# Fitting a nanobody to a Micrococcales globin

How does a binder hold a surface that is part greasy, part charged and part bare backbone? This site on a globin from Micrococcales poses that problem, with an alanine-rich loop lying beside helices that mix hydrophobic, acidic and basic side chains.

The target sequence: MGDAREAAEAASSDSFYAQVGGHETFEKLTREFYARVAEDPDFKALYPEQDLGPAEERLRMFLEQYWGGPTTYSEQRGHPRLRMRHAPFPVDTWARETWLRHMRAAMDTLELSPLHDGIMWDYFDRAAHAMVNRPG

The starting nanobody: QVQLVESGGGLVQAGGSLRLSCAASGFDDNIYSEAWFRRAPGKEREFVAYISIRDTVTEYTDSVKGRFTISRDHAKNTVSLQMNSLRPEDTAVYYCAKLRVVFGIFYIYWGQGTRVTVSA

Every structure and binding effect here, however plausible, is computed rather than measured. Numbering is sequential along each chain and follows no antibody scheme. Each step makes one replacement in the running best, initially the starting nanobody.

## Arg54 to His

Binder Arg54, in CDR2, rests against target Arg126. Does histidine improve the fit?

No, predicted binding is about the same, and arginine stays. His54 keeps the Arg126 contact, which may be why, although binder Phe106 loses touch with target Leu115.

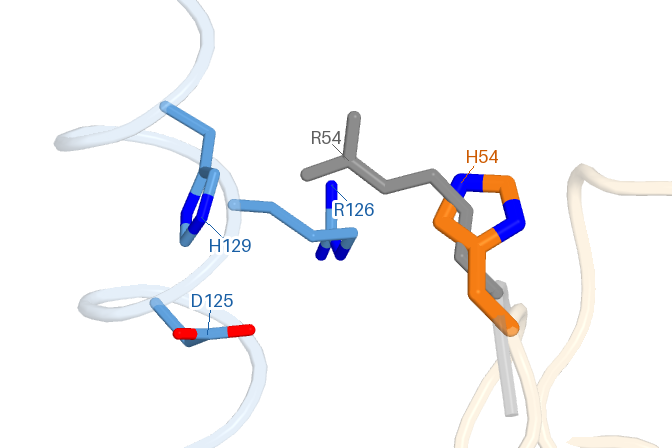
Arg54 to His, with the old side chain gray, the new one orange, and target Asp125, Arg126 and His129 blue. Here and below, any dashes link polar atoms that lie close in one sampled model; the text counts only contacts that most of the models share.

## Tyr109 to Arg

Binder Tyr109, in CDR3, only grazes target Arg5. Does arginine raise binding?

It doesn't; modelled binding is flat, and tyrosine remains. Arg109 finds no lasting partner, and the lost contact probably contributes little.

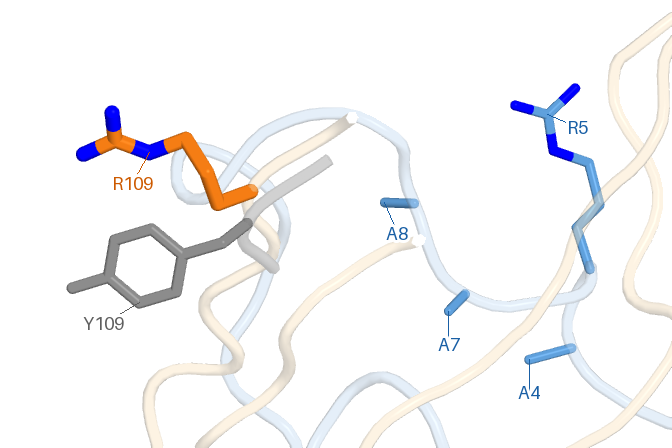
Tyr109 to Arg, beside target Ala4, Arg5, Ala7 and Ala8.

## Tyr32 to Ala

Binder Tyr32, in CDR1, has no consistent contact with the target. With alanine, is binding tighter, looser or the same?

Looser, by prediction, so tyrosine stays. The variant cannot be placed reliably on the target. Contacts don't explain this, though the ring may support the nanobody's own loops.

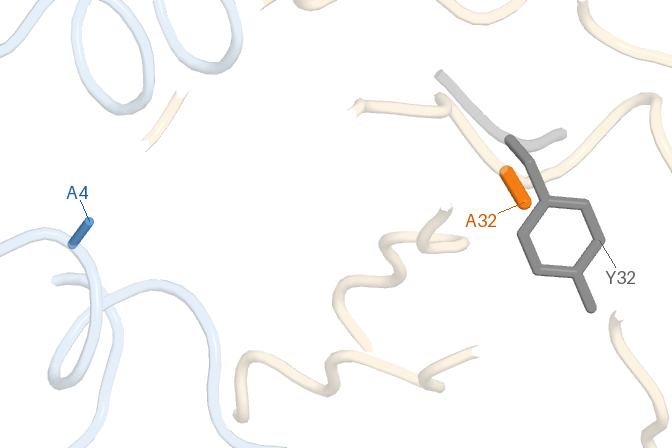
Tyr32 to Ala, shown with target Ala4.

## Ser52 to Tyr

Binder Ser52, in CDR2, sits against target Asp122 and hydrogen-bonds to it. How does binding shift, if at all, with tyrosine?

The prediction shifts downward, and the replacement is dropped. No convincing bound arrangement emerges, perhaps because a large ring lacks room so near the helix.

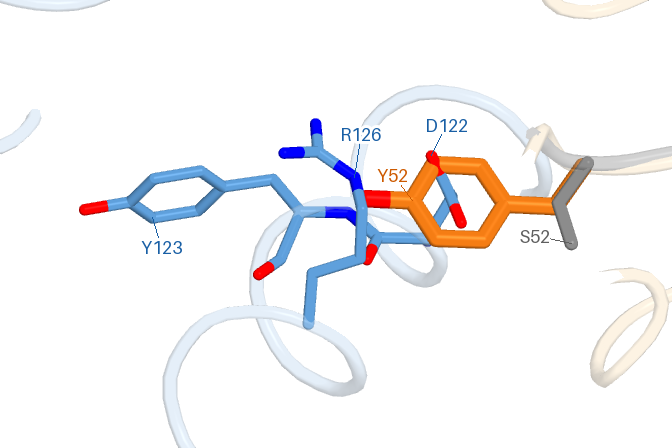
Ser52 to Tyr, laid onto the earlier design's pose beside target Asp122, Tyr123 and Arg126.

## Ile108 to Asp

Binder Ile108, in CDR3, shares a backbone hydrogen bond with target Glu9 and leans on target Ala11. Is binding worse or better with aspartate?

Worse, as computed, so isoleucine stays. The variant's placement is uncertain. Aspartate plausibly sacrifices nonpolar contact while bringing a negative charge near Glu9.

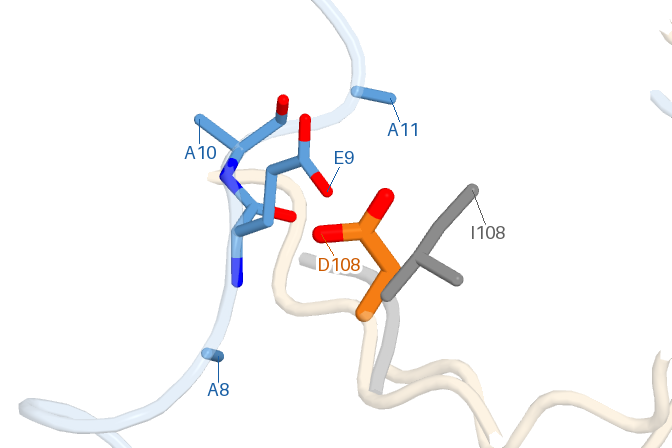
Ile108 to Asp, laid onto the earlier design's pose beside target Ala8, Glu9, Ala10 and Ala11.

## Phe106 to Leu

Binder Phe106, in CDR3, bonds backbone to backbone with target Ala11 and presses against target Phe16, Leu115 and Ile119. Any benefit from leucine?

Yes, a large predicted benefit, and this becomes the running best. Leu106 keeps the backbone bond and nestles against Ala11 and Ile119, giving up Phe16 and Leu115. A smaller, more pliable hydrophobe may fit better between the target's loop and helix, even with fewer neighbours.

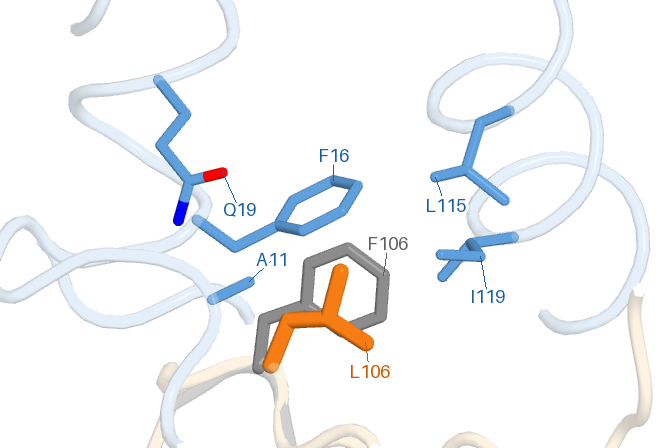
Phe106 to Leu, among target Ala11, Phe16, Gln19, Leu115 and Ile119.

## Phe103 to Gly

Binder Phe103, in CDR3, makes no sustained contact with the target. Does glycine improve complementarity?

Yes, predicted binding improves, and Gly103 joins Leu106 in the running best. Its faint contact with target Gly68 hardly explains the gain. Removing an aromatic ring that has no target partner may help the loop settle.

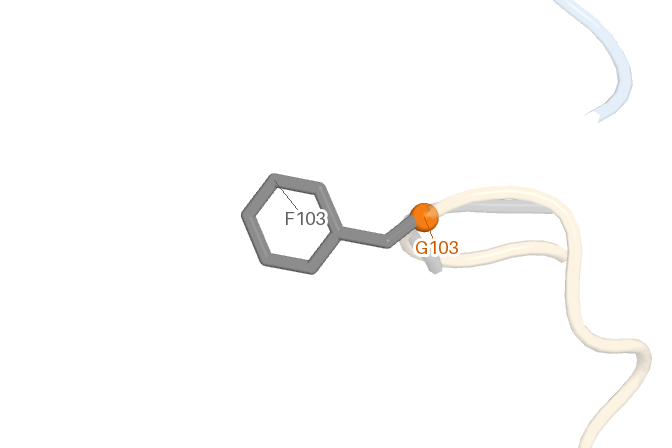
Phe103 to Gly, with no target residue close enough to draw.

## Ser52 to Gly

In the running best, binder Ser52 still lies against target Asp122, now without the hydrogen bond. Does glycine raise binding?

It does in the model, and Gly52 is carried forward. It only brushes Asp122, but the backbones of binder Ile53 and Arg54 now hydrogen-bond to that aspartate, and Ile53 meets target Arg126. Binder Thr56 loses its bond to target Asp125, and binder Glu59 its contact with target Gly118. Removing the side chain probably lets the CDR2 backbone approach Asp122, consistent with tyrosine's poor showing.

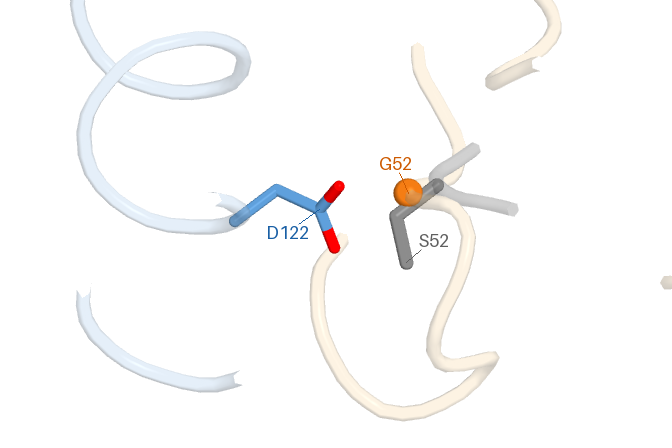
Ser52 to Gly, next to target Asp122.

## Tyr50 to Phe

Binder Tyr50, in CDR2, covers target Gly118, Ile119 and Asp122. What is the verdict on phenylalanine: tighter, looser or the same?

About the same, as modelled, and tyrosine stays. The ring keeps all those contacts, suggesting that the hydroxyl is dispensable. Binder Arg54 does lose its backbone bond to Asp122 and its packing against target Asp125.

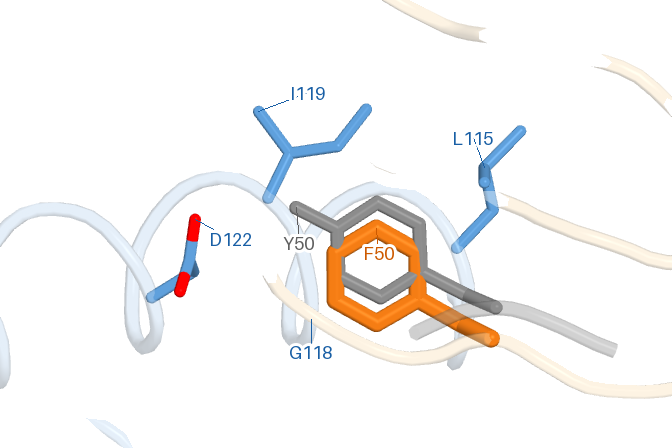
Tyr50 to Phe, with target Leu115, Gly118, Ile119 and Asp122.

## Ile53 to Asn

Binder Ile53, in CDR2, bonds to target Asp122 through its backbone and touches target Arg126. Which way, if any, does asparagine move binding?

The prediction hardly moves, so isoleucine remains. Asn53 keeps both interactions, which apparently need no hydrophobic side chain. Binder Arg54 loses its own links to those two residues, and binder Glu59 leaves target Pro114.

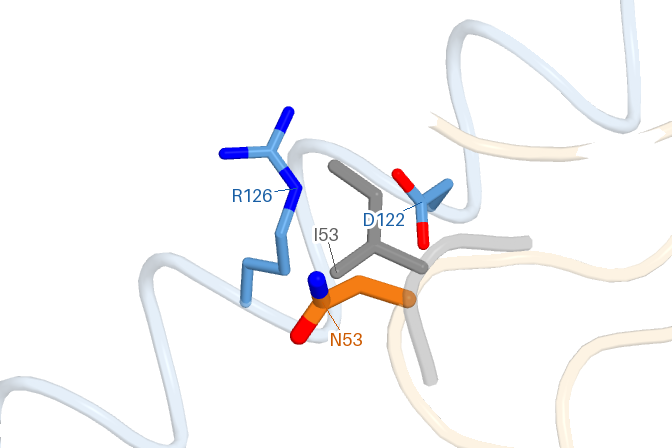
Ile53 to Asn, beside target Asp122 and Arg126.

## Arg54 to Leu

Binder Arg54 now lies along target Asp125, Arg126 and His129, with a salt bridge to Asp125, a hydrogen bond to His129 and a backbone bond to target Asp122. Is leucine worse or better?

Neither; computed binding is about unchanged, and arginine stays. Leu54 retains only the Arg126 contact. Binder Thr56 regains its bond to Asp125 and binder Glu59 returns to target Gly118, which may compensate.

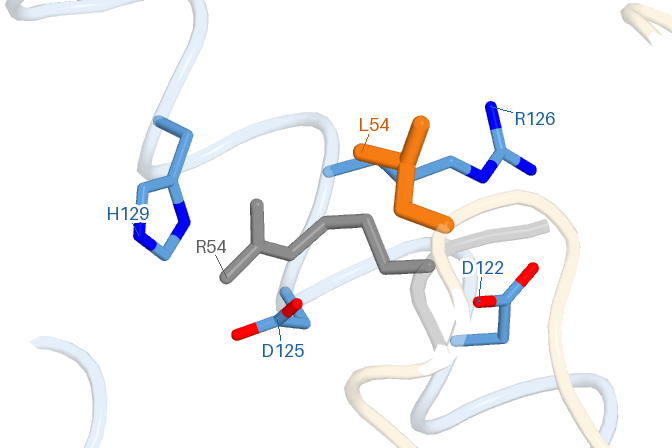
Arg54 to Leu, with target Asp122, Asp125, Arg126 and His129.

## Tyr109 to Lys

Binder Tyr109 now rests on target Arg5 and Ala8. Any benefit from lysine?

No predicted benefit and no harm, so tyrosine is kept. Lys109 merely skims target Ala7 and Ala8. As with arginine, this suggests that the position bears little load.

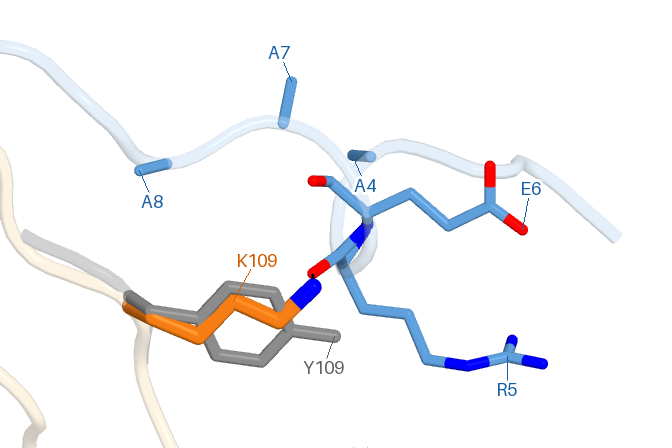
Tyr109 to Lys, alongside target Ala4 through Ala8.

## Ile53 to Leu

Binder Ile53 touches target Arg126 while its backbone holds target Asp122. Does leucine make a better match?

No, expected binding is much the same, and the running best stands. Leu53 preserves both interactions, so the position of the side chain's branch seems unimportant.

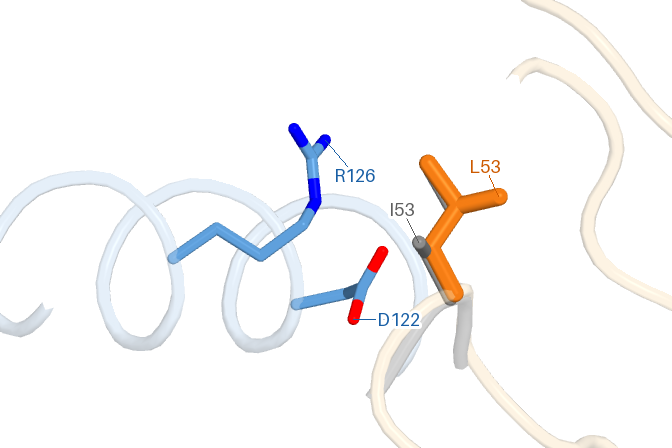
Ile53 to Leu, near target Asp122 and Arg126.

## Ile53 to Trp

Tryptophan is much bulkier than binder Ile53, whose partners are target Asp122 and Arg126. Does it raise binding?

It doesn't; predicted binding is level, and isoleucine stays. Trp53 keeps both partners, lies against target Asp125 and His129, and hydrogen-bonds to Asp125. Binder Tyr50 gains a hydrogen bond to Asp122, and binder Asn30 a backbone bond to Arg126. However, binder Arg54 loses its Asp122 bond and its packing against Asp125 and Arg126. The ring may largely be taking over its neighbour's role.

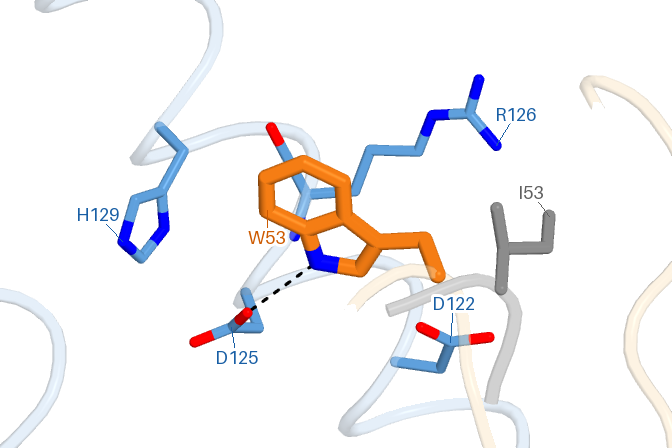
Ile53 to Trp, with target Asp122, Asp125, Arg126 and His129.

## Ile53 to Val

Valine trims one carbon from binder Ile53, which meets target Asp122 and Arg126. Tighter, looser or the same?

Essentially the same in the model, so nothing is carried forward. Val53 keeps the backbone bond and the Arg126 contact, apparently without needing that carbon.

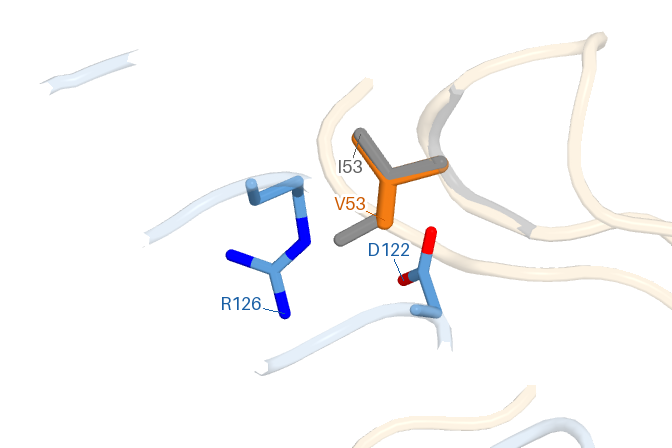
Ile53 to Val, beside target Asp122 and Arg126.

## Gly103 to Arg

Binder Gly103 lightly brushes target Gly68. Does arginine shift binding either way?

It doesn't appreciably shift the prediction, and glycine remains. Arg103 makes the same faint contact. Since a long side chain is tolerated, the earlier gain here probably owes more to losing phenylalanine than to glycine's size or flexibility.

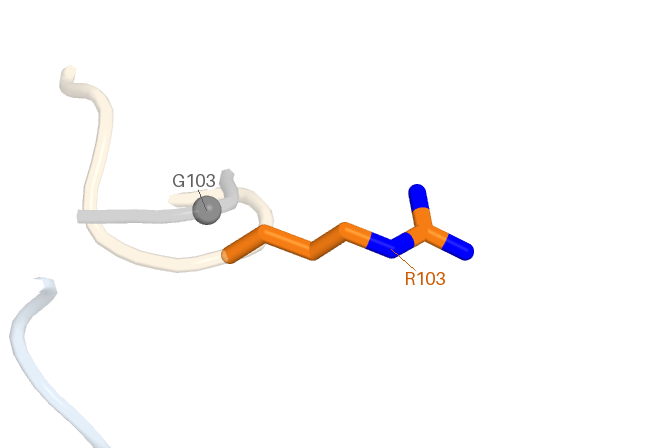
Gly103 to Arg, with no target residue near enough to show.

## Arg54 to Tyr

Binder Arg54 forms a salt bridge with target Asp125 and also engages target Asp122, Arg126 and His129. Is binding worse or better with tyrosine?

Neither, by prediction, and arginine stays. Tyr54 touches only Arg126. Binder Thr56 again bonds to Asp125, while binder Glu59 trades target Pro114 for Gly118. As with leucine, nearby contacts may offset the lost salt bridge.

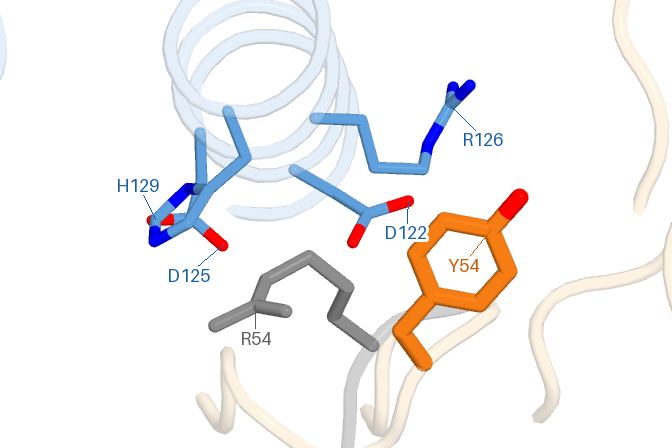
Arg54 to Tyr, among target Asp122, Asp125, Arg126 and His129.

## Ile108 to Leu

Binder Ile108 pairs its backbone with target Glu9 and sits on target Ala11. Any gain from leucine?

No computed gain or loss to speak of, so isoleucine is retained. Leu108 preserves both contacts. Set beside aspartate, this suggests that nonpolar character matters more here than exact shape.

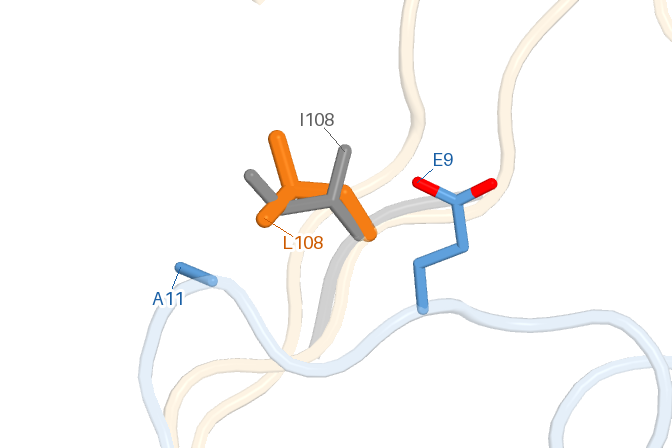
Ile108 to Leu, next to target Glu9 and Ala11.

## Phe106 to Leu, Phe103 to Gly and Ser52 to Gly together

The best design overall carries these three replacements. It is predicted to bind far better than the start, with a confidently modelled interface.

Its sequence: QVQLVESGGGLVQAGGSLRLSCAASGFDDNIYSEAWFRRAPGKEREFVAYIGIRDTVTEYTDSVKGRFTISRDHAKNTVSLQMNSLRPEDTAVYYCAKLRVVGGILYIYWGQGTRVTVSA

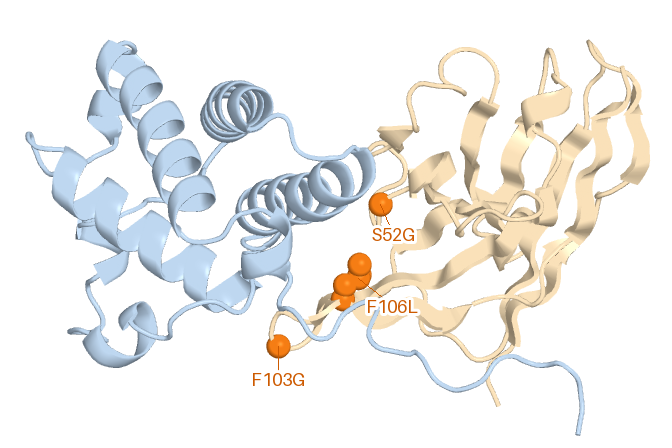
The whole final complex, with the target pale blue, the binder pale orange and the side chains that differ from the start as orange spheres.

## What does this target want from a binder?

The predictions favor a CDR3 that pairs with the target's loop, with binder positions 104, 106 and 108 bonding to the backbones of target Phe16, Ala11 and Glu9 respectively. They prefer leucine to phenylalanine at 106, isoleucine or leucine at 108, and glycine or arginine at 103.

Along the helix, they favor glycine at binder position 52, which appears to let the backbone at 53 and 54 reach target Asp122. Either tyrosine or phenylalanine at binder position 50 covers target Gly118 and Ile119. Binder Phe37 and Phe47 meet target Leu115, and binder Val57 and Val101 meet target Trp121 and Trp67 respectively, though no step tests these.

Binder positions 53, 54 and 109 accept every side chain tried without predicted gain. The choices to avoid, by these predictions, are a bulky ring at 52, phenylalanine at 103 or 106, aspartate at 108, and cutting Tyr32 down to alanine.